# Side-chain swaps in a minibinder against an IrrE N-terminal-like domain

The binder covers a mixed surface on an IrrE N-terminal-like domain-containing protein from Bacillota. Target helices supply methionine, leucine, isoleucine and phenylalanine side chains alongside lysines and small polar residues, and neighboring loops and strands complete the site. The binder is a 68-residue minibinder, and the swaps described here fall in its first and second helices.

Target sequence: MDYKTKKMSRKTARMLAGILRKIFEVDPGGAFPILDVLEKIPDKFENSNYEVVDDDKLDINNPARCFQNAAGGFTIQIKESVYDGAYRYYTGAYRDHITHELCHVFLFSIGYTPVMDRSFNDNELKAYESVEWQAKAVCGEVMMPYEETKGMIPYEIMAKYGVSSAQAKYRQKY

Starting binder sequence: QVIRSFARILAMFLSFLEEELKEAMEEYEETGDEDYADEIEELEELIEMVQDVAQARESRAAKKKFSQ

Structure prediction before any mutation:
């Protein structure tokens, strides 16, 4: 068993992001409505949900996480401060953290899961890092769809899609 | 209230992927562009992956019913 996962090109990440937006019936043009999407998780993913937890329930450097729950689905846990930041202030970085975890749930559900290698070295994060990089790629495409944002400068992307400068610059690299 | 099972979501994925595969195969036949051959390979792998997930979930659901 290995932490490797299937290959994912940029074109595939864009396609998967489009499918995710279609699953949640998200209209083109504009910020990804992650907080509304969270409410629909139980309808779209079997035995899956989200919950907002006190900040001290997660590591100080971990704004949100997902894990496979006892029912065999997935639970997304979100720090209260991160949820509030996304809700009250529309903070792009907080919305990115939450959307990133949704992308993990999606990718795990369709088969992009790490496979535990019995010889796996804990200092080797290659397979898990590959999972994280794939989630990051899909998340970026979900928040800033390629076809809609190609040709925009970073300030336009920030304004129209409600993302940070760092997120908008990431879009331009891919 | 519309009940939307994960099995229906996977079926939508497969339908979408199969249409993308058909289009890529047509473009490859028309152009000979090897980028479409690479796309075809990825789509075929993704389709297989989603089919495997769907089969595994059907098996788990059947076992759960028998254990109730």
């Amino acid at each position: 068993m290995d932490y490797k996962t299937k290959k994912m090109s940029r074109k595939t990440a864009r396609m998967l992001a489009g499918i995710l937006r279609k699953i949640f019936e998200v209209d083109p043009g504009g910020a990804f409505p992650i907080l509304d999407v969270l409410e629909k998780i139980p309808d779209k993913f079997e035995n899956s949900n989200y919950e907002v937890v006190d900040d001290d329930k997660l590591d100080i450097n971990n704004p949100a996480r997902c894990f496979q729950n006892a029912a065999g689905g997935f639970t997304i846990q979100i720090k209260e401060s991160v949820y509030d930041g996304a809700y009250r202030y529309y903070t792009g970085a907080y919305r990115d953290h939450i959307t990133h975890e949704l992308c993990h749930v999606f990718l795990f559900s369709i088969g992009y899961t790490p496979v535990m290698d019995r010889s796996f070295n804990d200092n080797e994060l290659k397979a898990y890092e590959s999972v994280e990089w794939q989630a990051k790629a899909v998340c970026g495409e979900v928040m800033m769809p390629y076809e809609e944002t190609k040709g925009m400068i970073p300030y336009e992307i920030m304004a129209k899609y409600g993302v940070s400068s760092a997120q908008a610059k990431y879009r331009q690299k891919y | 209230q519309v009940i939307r099972s994960f099995a229906r979501i996977l079926a939508m994925f497969l339908s979408f992927l199969e249409e993308e595969l058909k289009e890529a195969m047509e473009e490859y036949e028309e152009t000979g562009d090897e980028d479409y051959a690479d796309e075809i390979e990825e789509l075929e792998e993704l389709i297989e992956m989603v089919q495997d997930v769907a089969q595994a979930r059907e098996s788990r659901a059947a076992k759960k019913k028998f254990s109730q």

All structures and binding outcomes below come from computational prediction, not from measurement. Each candidate is built from and compared with the reference, meaning the best design up to that point. Target residues are identified as such; all others belong to the binder.

## 1. F13A

With F13A, in helix 1, the modelled interface improves. The starting design has no reliable placement on the target, whereas this candidate settles into a defined one, with A13 just grazing target I19. Alanine contributes so little surface that the gain probably comes from removing bulk: the phenylalanine ring may keep the helix from approaching the target. The candidate becomes the reference.

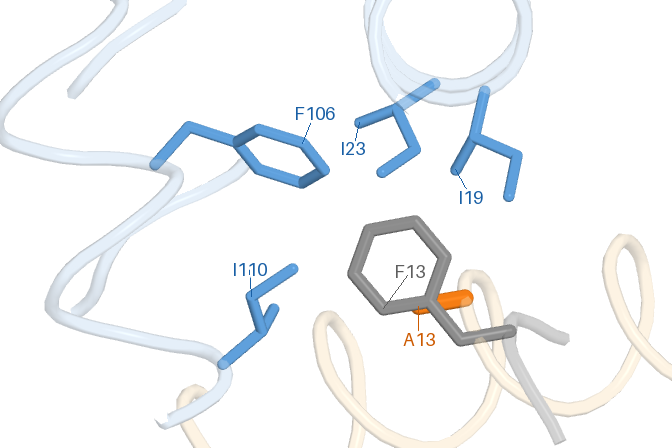
The F13A swap with target I19, I23, F106 and I110; in close-ups, the old side chain is gray, the new one orange and target residues blue. Only one of the repeated predictions is pictured each time, with dashes for its possible hydrogen bonds; the discussion ignores those that don't recur across predictions.

## 2. F6L

The helix 1 swap F6L is predicted to be tolerated, without benefit. F6 only brushes target E46, and leucine lightly touches target E46 and S109. The binder shifts, bringing I9 against target K44, A13 against target I19 and F16 against target M15. In exchange, F16 leaves target I23, R8 loses its hydrogen bond to the target D43 backbone, and E20 loses its salt bridge to target K22. These changes appear to cancel, and F6 stays.

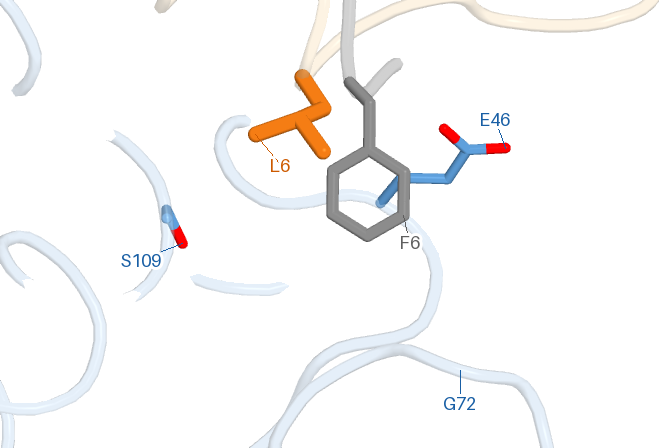
The F6L swap with target E46, G72 and S109.

## 3. E42L

Predicted binding is essentially unchanged by E42L in helix 2. The glutamate hydrogen-bonds to target S9 and T12, while leucine rests against target K11 and T12. Elsewhere, F6 meets target F45, the A7 backbone hydrogen-bonds to target E46, and R8 bonds to the target P42 backbone. Nonpolar contact seems a fair substitute for polar bonds here, but brings no net gain, so the reference stands.

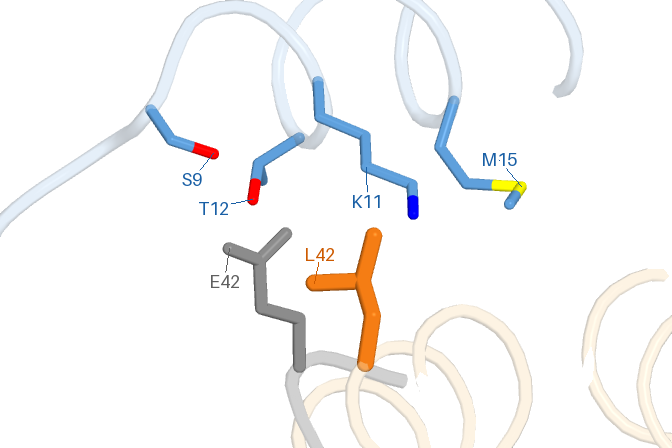
The E42L swap beside target S9, K11, T12 and M15.

## 4. L46A

L46A, in helix 2, is expected to reduce affinity. In the reference, L46 lies against T12 and L16 on a target helix; with alanine, the binder can no longer be placed with confidence. A methyl group probably cannot reach that surface and leaves a gap where leucine supplies hydrophobic contact. L46 is kept.

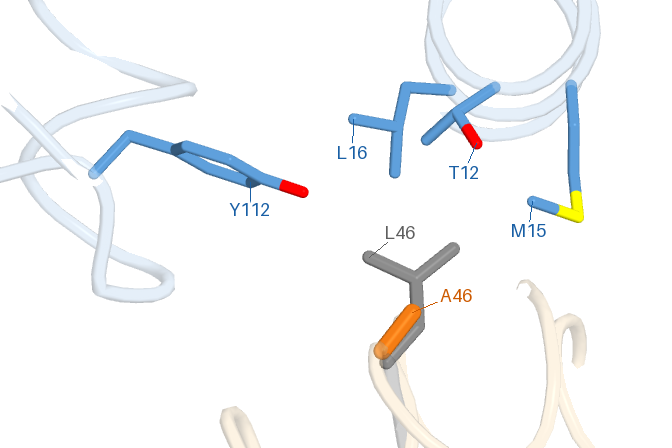
The L46A swap with target T12, M15, L16 and Y112.

## 5. R57H

The candidate carrying R57H in helix 2 is predicted to bind about as well as the reference. Arginine skims target S109, whereas histidine hydrogen-bonds to target E46. As the binder repositions, I9, M12 and A13 gain contact with target K44, K22 and I19, respectively. However, I9 and L10 come away from target F45 and I110, and R8 releases the target D43 backbone. The losses plausibly offset the gains, and the swap is not adopted.

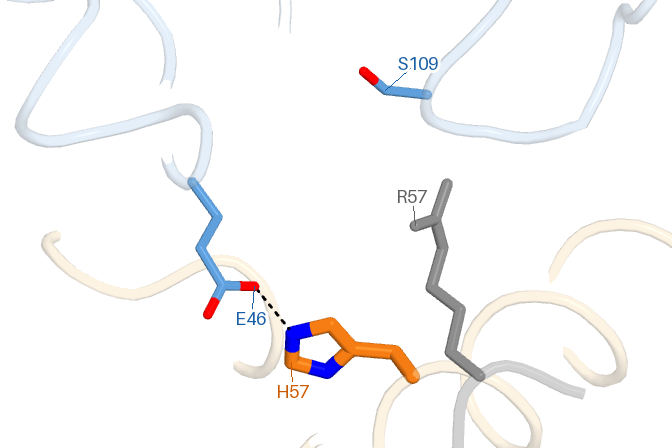
The R57H swap near target E46 and S109.

## 6. V53M

V53M, also in helix 2, leaves the predicted stability of the complex about the same. Valine scarcely reaches target S109, I110 and G111, where a helix gives way to a loop. The longer methionine lies against the same stretch more fully. The added contact brings no evident reward, perhaps because ordering a flexible side chain has its own cost. The reference keeps V53.

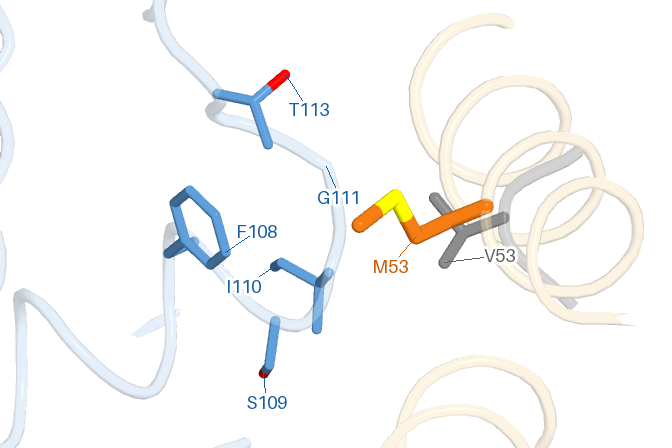
The V53M swap with target F108, S109, I110, G111 and T113.

## 7. L17E

The helix 1 swap L17E is predicted to be severely damaging. L17 makes hydrophobic contact with target I19, and the glutamate candidate has no dependable binding arrangement. A carboxylate in this position would likely have to shed water beside an isoleucine that offers neither a countercharge nor a side-chain hydrogen bond. Leucine is retained.

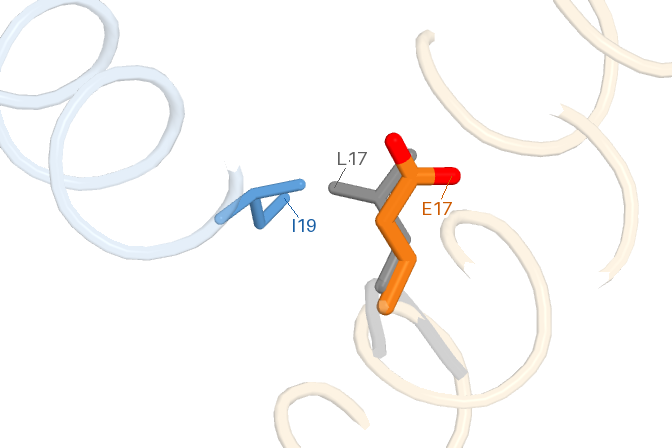
The L17E swap, overlaid on the earlier design's pose, with target I19.

## 8. M49V

With M49V in helix 2, the candidate is predicted to bind more weakly. M49 extends across target K6, I110, G111 and Y112, a patch formed mostly by loops. With valine, the binder's position becomes uncertain. The short, β-branched side chain probably cannot span this patch, and it is also less favorable in a helix. The swap is discarded.

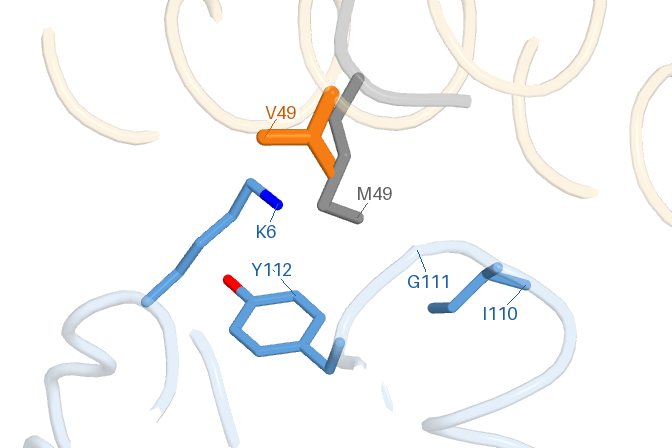
The M49V swap among target K6, I110, G111 and Y112.

## 9. L46Q

L46Q is predicted to destabilize the complex greatly. The leucine's contact with target T12 and L16 gives way to a model with no well-defined docking. Glutamine has ample reach but ends in a polar amide. Taken with the alanine result, this suggests that position 46 on helix 2 needs hydrophobic character as well as volume. The reference is unchanged.

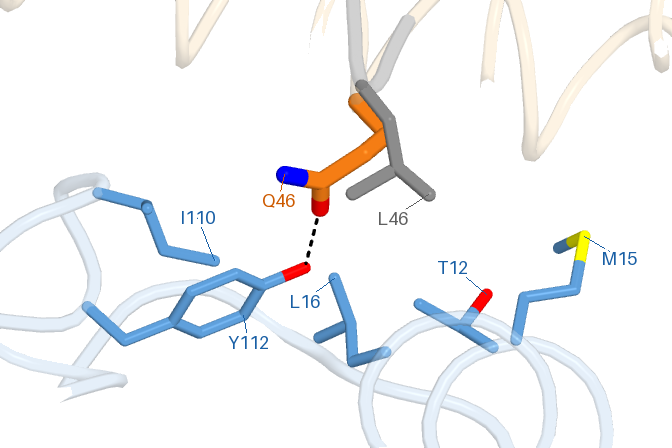
The L46Q swap with target T12, M15, L16, I110 and Y112.

## 10. F16D

When F16D is introduced into helix 1, the modelled interface deteriorates. The phenylalanine covers target I19, K22 and I23, while the aspartate candidate cannot be positioned reliably. Aspartate could in principle pair with the target lysine, but that apparently does not repay uncovering the isoleucines and setting a charge beside them. The swap is dropped.

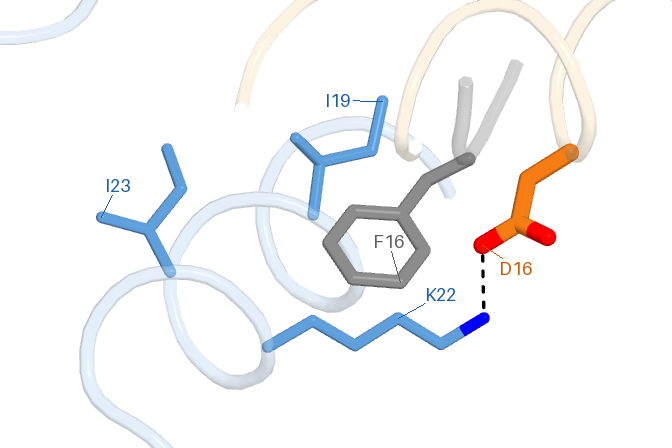
The F16D swap facing target I19, K22 and I23.

## 11. F16L and V53Q

Together, F16L in helix 1 and V53Q in helix 2 are expected to enhance affinity. L16 preserves the contacts with target I19, K22 and I23, so an aromatic ring appears unnecessary there. Q53 replaces valine's marginal touch with a hydrogen bond to the target S109 backbone and closer packing against target I110 and G111. R8 also gains a hydrogen bond to the target P42 backbone.

An amide suits the end of a target helix, where backbone carbonyls often lack partners. Neither swap is tested alone, however, so the credit belongs to the pair. Both enter the new reference.

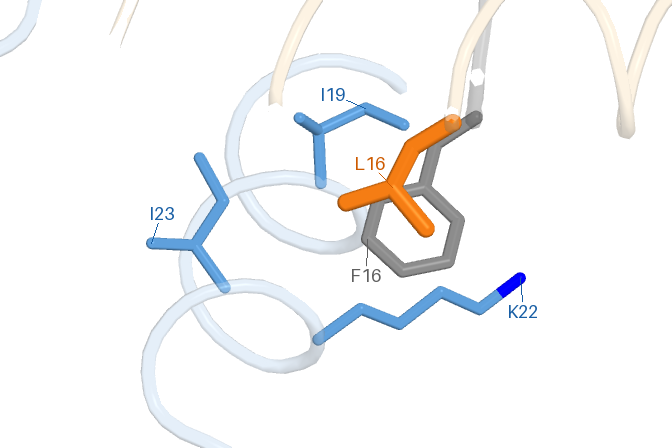
The F16L swap with target I19, K22 and I23.

## 12. R8G

Weaker binding is predicted for R8G in helix 1. R8 hydrogen-bonds to the target P42 backbone, lies along target K44 and E46, and bonds to target E46 through its own backbone. Glycine holds no persistent contact. The effect spreads, with F6 leaving target F108 and S109, and I9 leaving target F106. Arginine probably helps seat this end of the helix, which glycine's flexibility may further loosen. R8 remains.

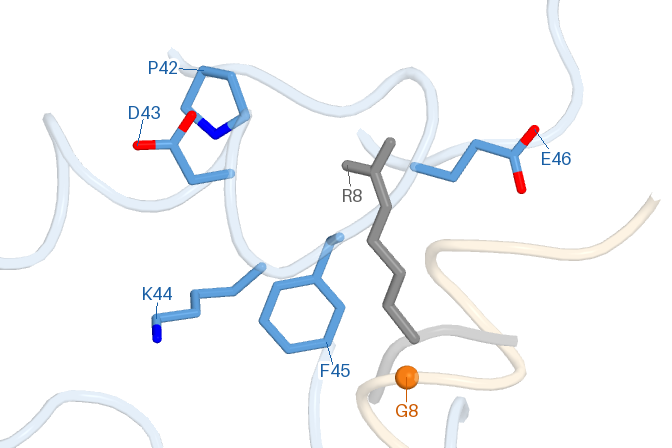
The R8G swap alongside target P42, D43, K44, F45 and E46.

## 13. L17D and E39R

Combining L17D in helix 1 with E39R in helix 2 is expected to reduce affinity sharply. In the reference, L17 touches target I19 and E39 rests on target M15; the candidate has no trustworthy bound structure. The resemblance to L17E makes an acid beside target I19 a likely cause, although the contribution of E39R cannot be separated. Neither swap is carried forward.

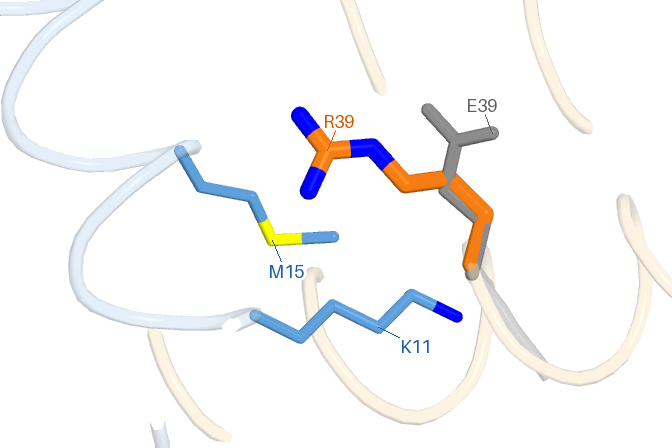
The E39R swap, overlaid on the earlier design's pose, with target K11 and M15.

## 14. L46F

With L46F in helix 2, the modelled interface deteriorates markedly. L46 fits against target T12, M15 and L16 in the current reference, but phenylalanine leaves the binder without a convincing placement. Hydrophobicity alone is evidently insufficient, and the rigid ring may be too large for the space. Alongside alanine and glutamine, this points to a need for leucine's size and shape as well as its nonpolar character. L46 stays.

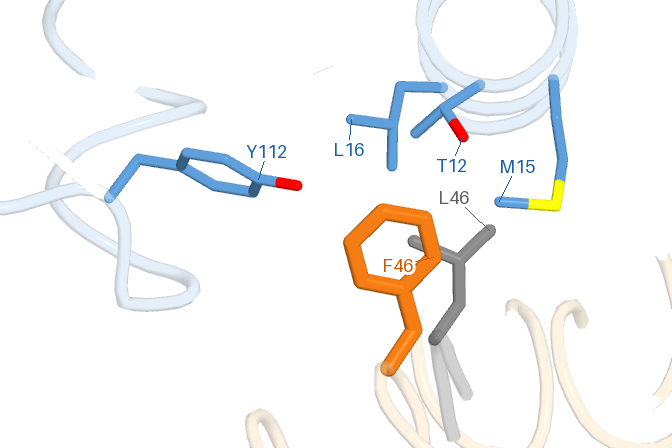
The L46F swap with target T12, M15, L16 and Y112.

## 15. S5N

S5N, early in helix 1, is predicted to be neutral. Serine hydrogen-bonds to the target G72 backbone. Asparagine keeps that bond, adds others to target N47 and the target A71 backbone, and nestles against target E46 and G72; its main chain also bonds to that of target E46. Meanwhile, E42 and L46 lose contact with target M15. That loss, or the cost of taking polar groups out of water, may absorb the gain. The reference keeps S5.

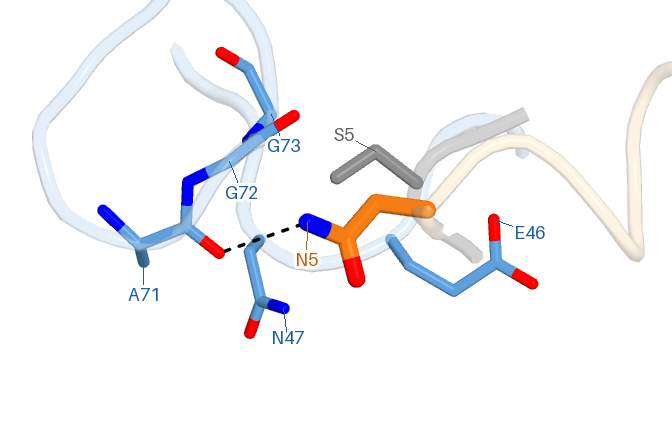
The S5N swap with target E46, N47, A71, G72 and G73.

## 16. L43W

The helix 2 swap L43W is predicted to stabilize the complex. Leucine contacts only target M15, whereas tryptophan spans target M15 and I19. I9 also gains a main-chain hydrogen bond with the target K44 backbone, while E39 comes off target M15. The broad indole ring plausibly buries more of this hydrophobic helix face, joining L16 and L17 around target I19. This candidate becomes the reference.

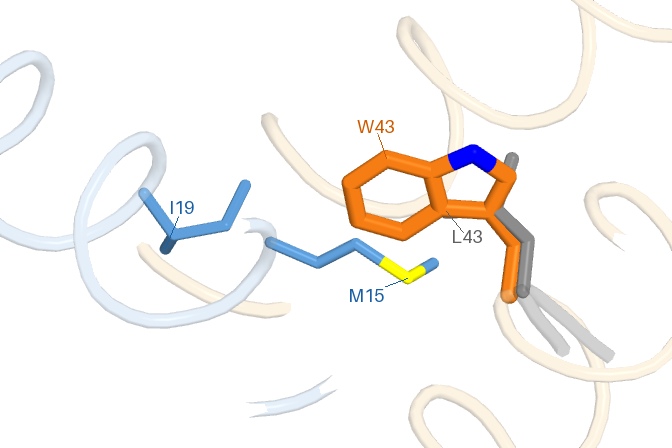
The L43W swap against target M15 and I19.

## 17. E45R

E45R, a charge reversal in helix 2, is predicted to be advantageous. Glutamate has no lasting contact with the target, but arginine hydrogen-bonds to target Y112. Nearby, E42 leaves target K11 and gains both packing and a hydrogen bond with target T12, while L46 loses its contact with target M15. Arginine's length and hydrogen-bond donors probably allow an otherwise idle position to reach the target loop. The swap joins the reference.

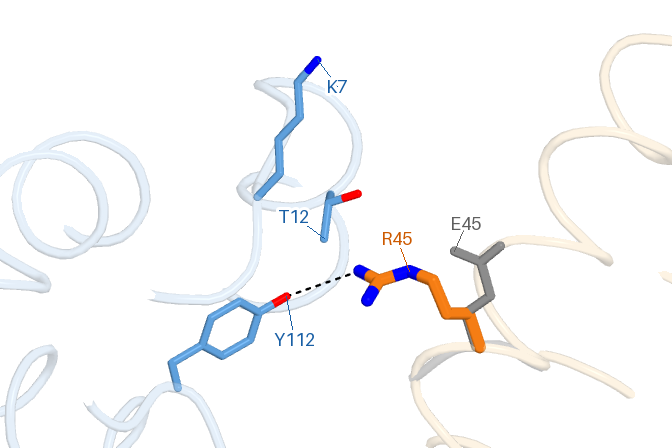
The E45R swap with target K7, T12 and Y112.

## 18. W43Y and L46I

With both W43Y and L46I in helix 2, the candidate is predicted to bind far more weakly. Y43 retains target M15 but loses target I19, and I46 retains target T12 but loses target L16. The hydrogen bonds from I9 to target K44 and from R45 to target Y112 also disappear. Although both swaps are conservative, a smaller ring and an earlier branch point seem to shorten the reach onto the target helix. Their separate effects are unresolved, and neither is kept.

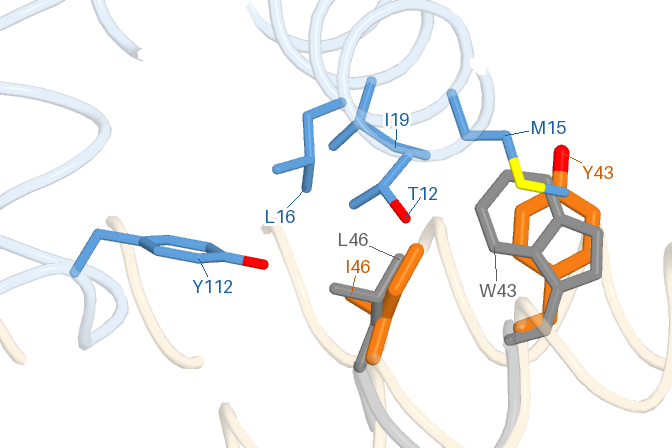
The L46I and W43Y swaps with target T12, M15, L16, I19 and Y112.

## The final design

The best design is candidate 17, which carries F13A, F16L, L43W, E45R and V53Q. Its interface is modelled with confidence, and it is predicted to bind far more tightly than the starting design.

Final binder sequence: QVIRSFARILAMALSLLEEELKEAMEEYEETGDEDYADEIEEWERLIEMVQDQAQARESRAAKKKFSQ

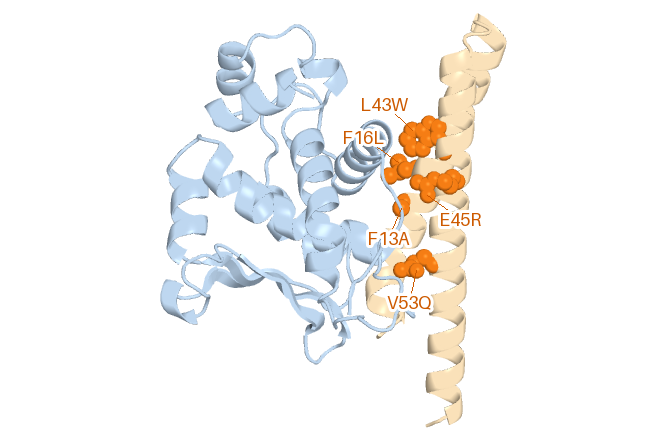
The whole final complex, with the target in pale blue, the binder in pale orange and the side chains that differ from the start as orange spheres.

## What this target wants from a binder

The predictions favor a closely fitted hydrophobic center over target T12, M15, L16, I19 and I23. On the binder, this means leucine at 46 and 17, a substantial nonpolar side chain at 16, tryptophan at 43 and a small residue at 13. A long, flexible methionine at 49 covers the adjoining patch around target I110 and Y112.

Around that center, the predictions favor long polar side chains: R8 reaching the target P42 backbone, R45 reaching target Y112, and Q53, supported only together with L16, reaching the backbone of target F108 and S109. F6, I9, L10 and M12 add packing in the final model, and E20 pairs with target K22. The swaps tried at 5, 6, 42 and 57 make little difference, so extra contacts alone do not assure a gain.

The predictions disfavor acids at 16 or 17, a bulky ring at 13, glycine at 8 and valine at 49. Position 46 appears especially restrictive, with smaller, polar and aromatic replacements for leucine all expected to reduce affinity.